The target was an NmrA-like domain-containing protein from Dikarya.

Target sequence: MSATFRLVTVNTAPERAKRLIGRVVEDVKDRYTIIHVANVERIEEVKPTLERERPDVLFTASMWTPEQAKEIVLIAQELIPGIKTFSIPYGFQVEKGPDAVVEHIKENLPAILEPGRTAQL

Starting nanobody, numbered sequentially: QVQLQESGGGLVQAGGSLRLSCAASGFKKDRDSAGWYRQAPGKEREFVAWIFIDGTPIYADSVKGRFTISRDNAKNTVYLQMNSLKPEDTAVYYCARIEFDDDDDDMYWGQGTQVTVSS

Predicted structure:
């Protein structure tokens, strides 16, 4: 059983990422073990960070345009086939607030973390 | 000291237009994310519009096509052009600004300006 998920976030605001993810991790600790291993502030740092950390999951924060979020996800998928990804919609935190971001992530965690088996490589 | 000052509110007939301004002072950065929220009596404050550092705007569905957010970096001022106003737009409009840095995610708020749209 894989109970541990290593997470990289892509967020221009690293302290905000730490706070929001910390709330998610605490709230779901009875179901999942999530370790926030790094935050990436710039798109060009995504590839080297993923090469180093080899995470299970990548989240993109709400300040990335749909085009930027798609770019980040494609980089991750090319480097780590089978990586789980989730993008917070552009502008979501400004529109809905940080509490809504935490709840949005929590609502989607089963679909993110539990879809089918990872391909064997 | 950090301050946000809204202006441009008032009474306007339905279908009319207003332009709100939000002048900022005391901030260390001359560019950041800023926007507008509104609160009608007895209701929760709601998002209206936001302009990101790169100038990209986003809007609440209820105002898309009618409102335009913009800014003038030289004046450190953010504007909300409100066209085709409806009685439902009646609210206190608040300017908000985020100053991003490594240790700070505080949102700063103005004191609000009343917009009243009569039928």

All structures and binding effects described here were computed rather than measured.

## Step 1

The first replacements were T56->W/D105->E. In the binder, T56 in CDR2 rested against target Y90, while D105 in CDR3 grazed target R19. The variant's predicted interaction was weaker than that of the starting nanobody, which remained the working design. It could not be placed reliably, leaving the cause open.

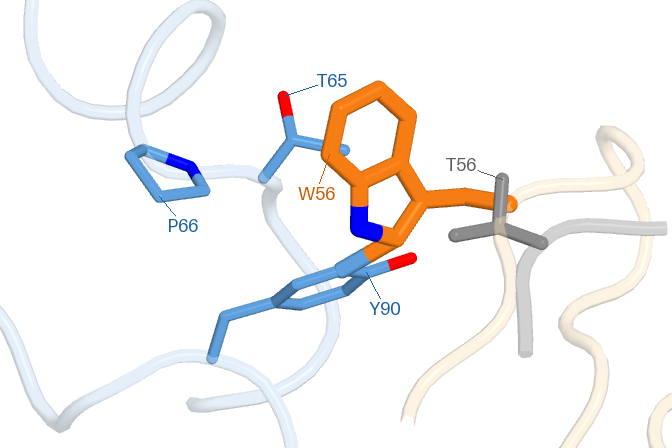
T56->W near target T65, P66 and Y90, with the old side chain gray, the new one orange and target residues blue. Throughout, dashed lines are the polar contacts of just the one model drawn; only those that persist from model to model count as bonds in the text.

## Step 2

The binder was changed by D102->G/D105->N, removing one carboxylate near the like-charged target E41 and another beside target R19. What followed was a predicted impairment. No dependable pose emerged to explain why relieving an apparent repulsion brought no net benefit.

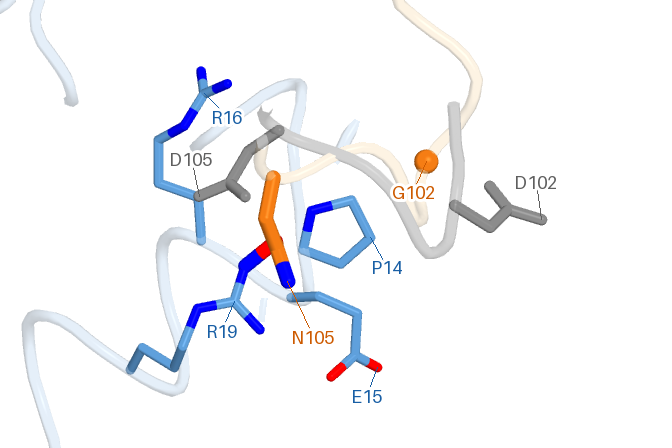
D102->G/D105->N near target P14, E15, R16 and R19.

## Step 3

W50->L/F100->D removed binder rings that lay against target V94 and A13, respectively. For modelled binding, the pair was detrimental. The variant's position was uncertain, though lost hydrophobic contact is a plausible cause.

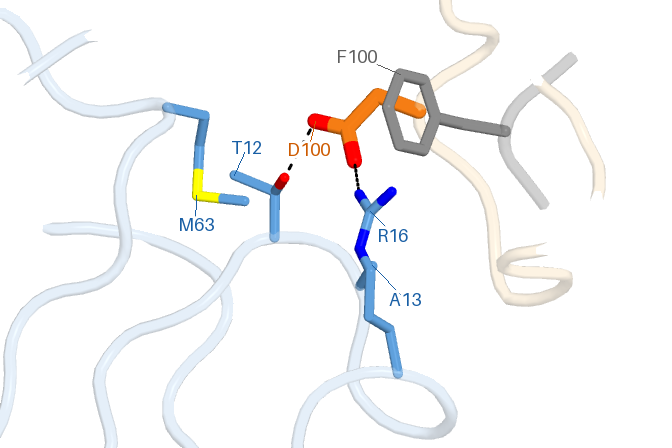
F100->D near target T12, A13, R16 and M63.

## Step 4

Modelled next was F52->Y/T56->N, at two CDR2 positions that both leaned on target Y90. It appeared to enhance predicted binding greatly and became the working design. Binder Y52 now met target M63 as well as Y90, N56 lay against target T65, and the backbone of binder P57 gained a hydrogen bond to target Y90. The loop probably fitted this partly polar surface better, though neither replacement can be credited alone.

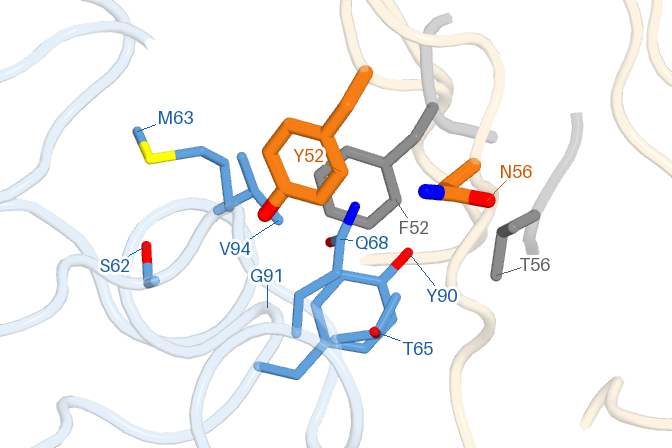
F52->Y/T56->N near target M63, T65, Q68 and Y90.

## Step 5

Y52->L/F100->Y changed the binder ring spanning target M63 and Y90, and the one covering target A13. As a result, predicted affinity fell sharply. No reliable pose was found, but leucine may be a poor substitute for a broad aromatic face.

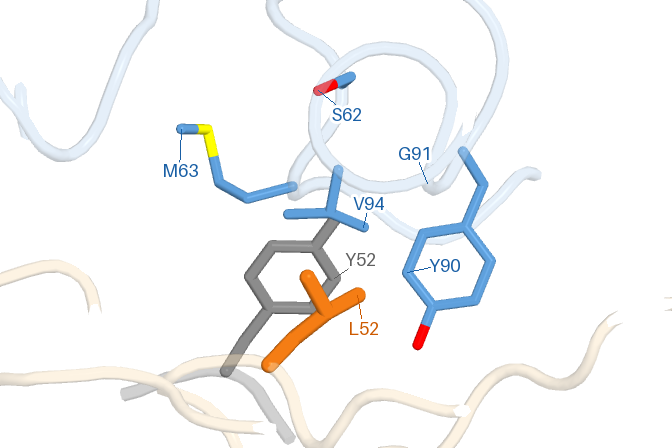
Y52->L near target M63, Y90 and V94.

## Step 6

Next came R31->K/P57->A. Binder R31, in CDR1, brushed target T12, while P57 made the backbone hydrogen bond to target Y90. With these replacements, the modelled interaction was undermined. K31 had no lasting contact, and A57 only skimmed Y90. Proline's rigidity may have positioned the backbone for that bond, although its effect was not isolated.

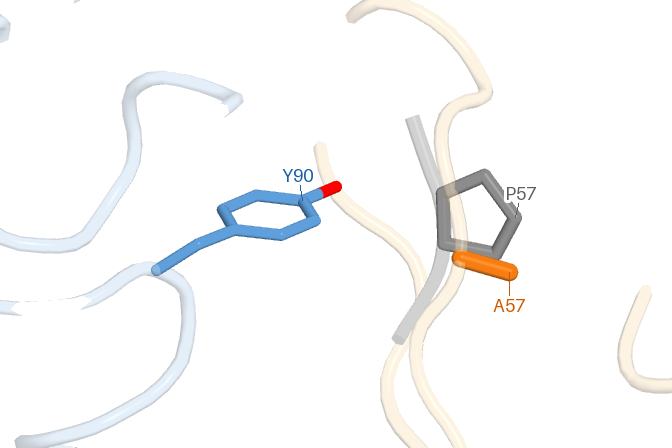
P57->A beside target Y90.

## Step 7

Y52->R/I98->T replaced the binder's tyrosine on target M63 and Y90, and a CDR3 isoleucine lying along target R16. Carrying both, the binder formed a far weaker predicted interaction than the working design. Its placement was unresolved, but a charged arginine would plausibly suit the methionine and aromatic ring poorly.

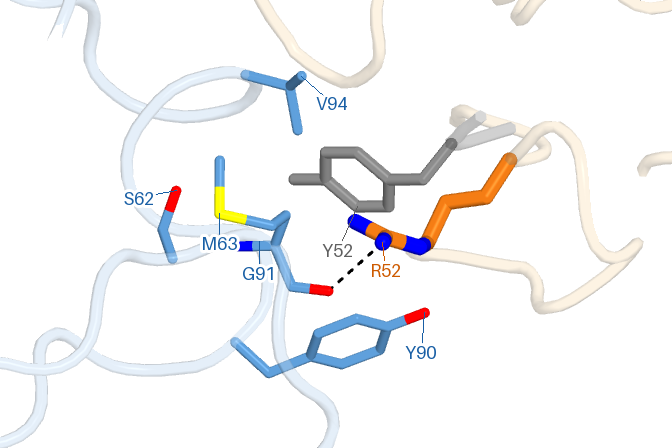
Y52->R near target M63, Y90 and V94.

## Step 8

The binder was changed by Y52->L/I58->Y. Both old side chains touched target Y90, with Y52 also reaching target M63 and I58 target G91. A large computed impairment followed, with no trustworthy pose. Every variant lacking a ring at 52 had now fared badly, suggesting that the ring mattered, although each carried a second replacement.

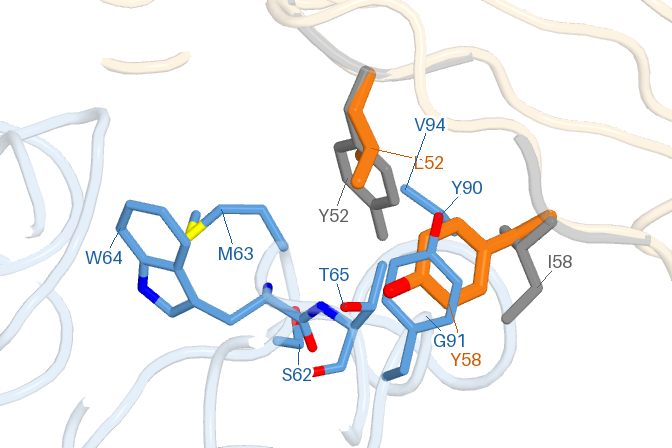
Y52->L/I58->Y laid onto the earlier design's pose, near target M63, Y90, G91 and V94.

## Step 9

D102->F/D103->T removed two CDR3 acids. In the working design, D102 lightly touched target E15 and R19, and D103 just reached R19. For predicted binding, the pair was neutral, and it was not kept. F102 grazed E15 and T103 made no persistent contact, consistent with peripheral positions.

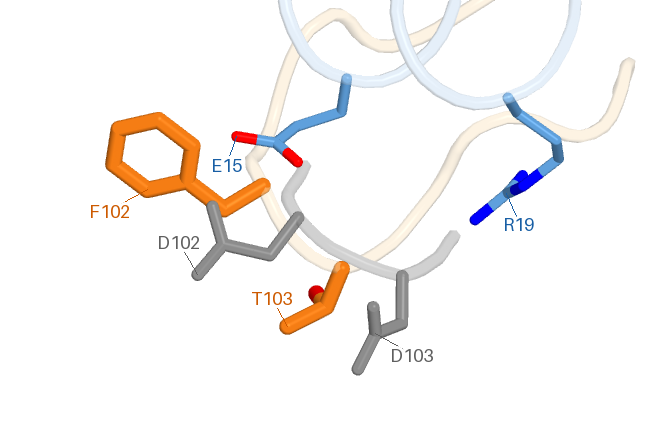
D102->F/D103->T near target E15 and R19.

## Step 10

Modelled here was I58->L/D102->L, changing the binder's isoleucine against target Y90 and G91 and its aspartate near target E15 and R19. Predicted binding appeared unaffected, so the working design stood. L58 kept its neighbours and added target E95, the L102 backbone hydrogen-bonded to R19, and binder I53 met target T12. Why these additions brought no gain was unclear.

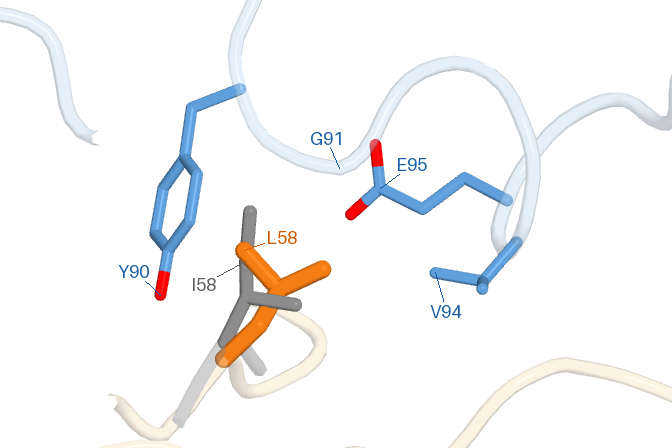
I58->L near target Y90, G91, V94 and E95.

## Step 11

I98->L/D105->E altered two binder residues resting on target R16. In the working design, D105 also made a backbone hydrogen bond to R16 and a salt bridge with target R19. Predicted affinity held, and the pair was not adopted. L98 only brushed R16, and E105 lost steady contact. Those interactions perhaps contributed little, as often happens with solvent-exposed salt bridges.

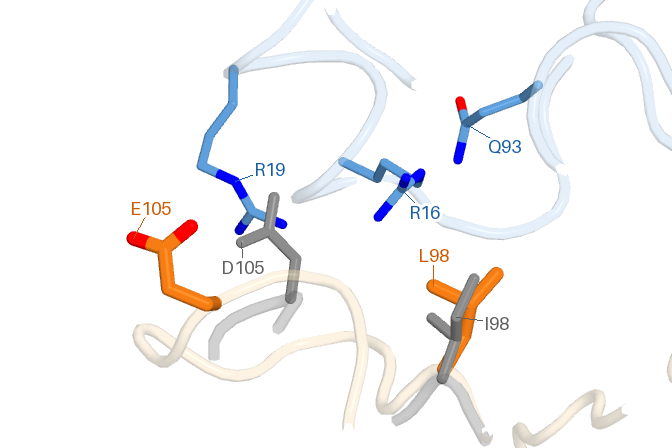
I98->L/D105->E near target R16, R19 and Q93.

## Step 12

I58->L/D102->I revisited the binder's contact with target Y90 and G91 and its glancing approach to target E15 and R19. The computed interaction was undisturbed, and the working design stayed. L58 again reached target E95, while I102 remained as marginal as the aspartate. Either aliphatic isomer seemed to fit at 58.

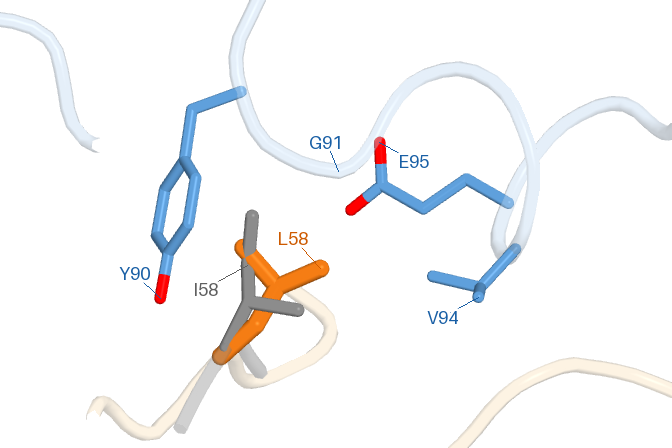
I58->L beside target Y90, G91, V94 and E95.

## Step 13

D102->Y/D103->E replaced the binder aspartates at the fringe of target E15 and R19. The variant's predicted interaction roughly matched that of the working design, which was retained. Both new residues made backbone hydrogen bonds to R19, apparently worth little here, perhaps because water competes for them.

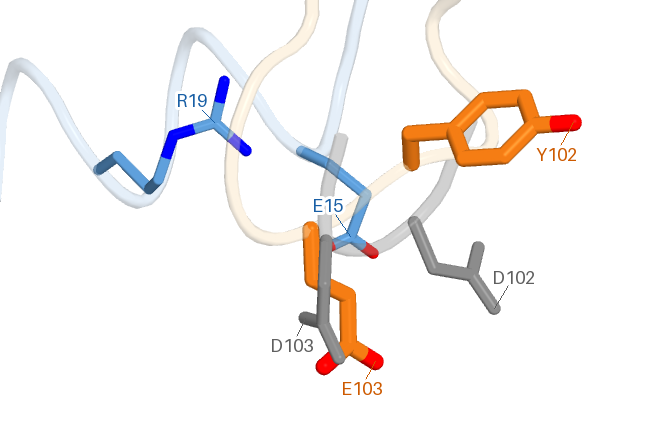
D102->Y/D103->E near target E15 and R19.

## Step 14

The binder was changed by I98->D/D103->E, where I98 had lain against target R16 and D103 had skimmed target R19. What followed was a predicted enhancement, and this became the working design. D98 formed a salt bridge with R16, and E103 a backbone hydrogen bond to R19. Since E103 had made that bond in step 13 without a net gain, charge pairing at 98 is the likelier explanation, though it was never tested alone.

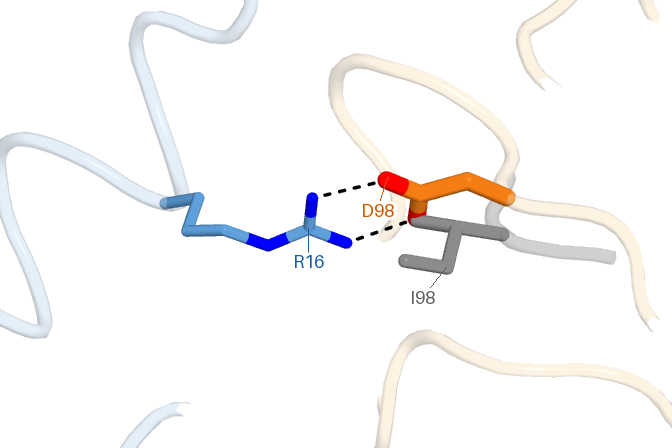
I98->D beside target R16.

## Step 15

W50->F/D102->W shrank the binder ring on target V94 and enlarged a residue just reaching target R19. For modelled binding, this was detrimental. F50 still met V94, now joined by binder Y52, while W102 grazed target E15 and R19. The contacts did not clearly explain the loss, but with bulky residues previously tolerated at 102, poorer coverage of V94 seems plausible.

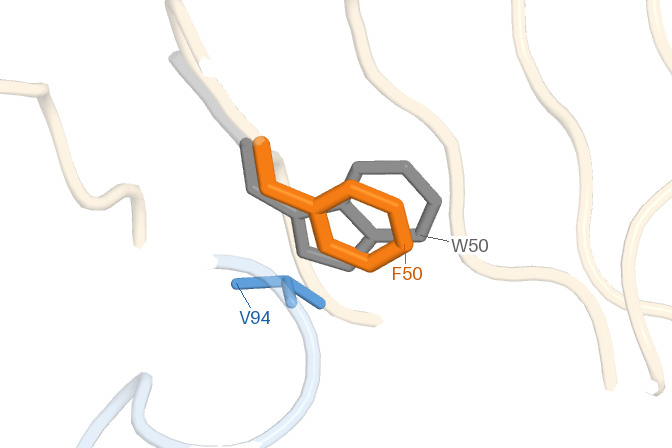
W50->F beside target V94.

## Step 16

N56->L/F100->Y changed the binder's asparagine against target T65 and its phenylalanine over target T12 and A13. In the model, it appeared to impair binding severely. Y100 kept the same neighbours, but L56 shifted onto target Y90 and made a backbone hydrogen bond there, while binder P57 lost its own. A disturbed CDR2 may be responsible, although the added hydroxyl at 100 could also have been costly.

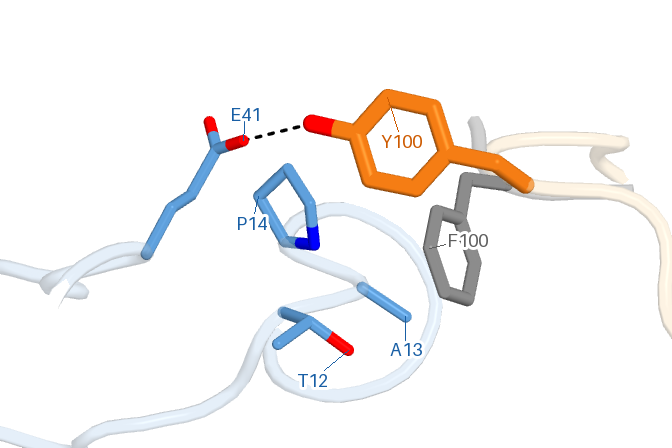
F100->Y near target T12, A13, P14 and E41.

## The resulting design

The best design was that of step 14, carrying F52->Y/T56->N/I98->D/D103->E. It was predicted to bind far better than the start, with moderate confidence in the modelled interface.

Final sequence: QVQLQESGGGLVQAGGSLRLSCAASGFKKDRDSAGWYRQAPGKEREFVAWIYIDGNPIYADSVKGRFTISRDNAKNTVYLQMNSLKPEDTAVYYCARDEFDDEDDDMYWGQGTQVTVSS

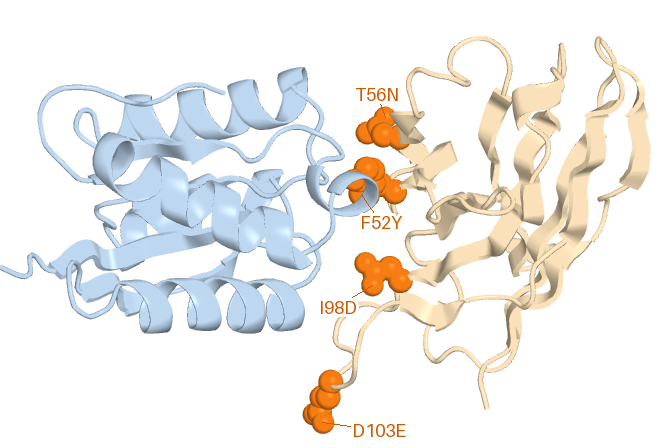
The whole final complex, with the target pale blue, the binder pale orange and side chains differing from the start as orange spheres.

## What this target wants

The predictions favored a largely hydrophobic surface against target M63, Y90, G91 and V94. Binder CDR2 supplied it through tryptophan at 50, tyrosine at 52, and isoleucine or leucine at 58. Polar contacts bordered this patch: N56 against target T65, D54 hydrogen-bonded to target Q68, and the P57 backbone bonded to target Y90. Two framework residues, never varied, also took part, with Y37 bonding to the backbone of target V94 and F47 resting on target V94 and E95.

In CDR3, the predictions favored aspartate at 98 opposite target R16 and phenylalanine at 100 over target T12 and A13. Binder positions 102 and 103 accepted varied side chains, and extra contact with target R19 was not in itself rewarded.

The models disfavored variants with leucine or arginine at 52, large hydrophobic residues at 56, smaller residues at 50, or replacements of binder P57 or F100. Because all replacements came in pairs, these preferences for individual positions remain inferences.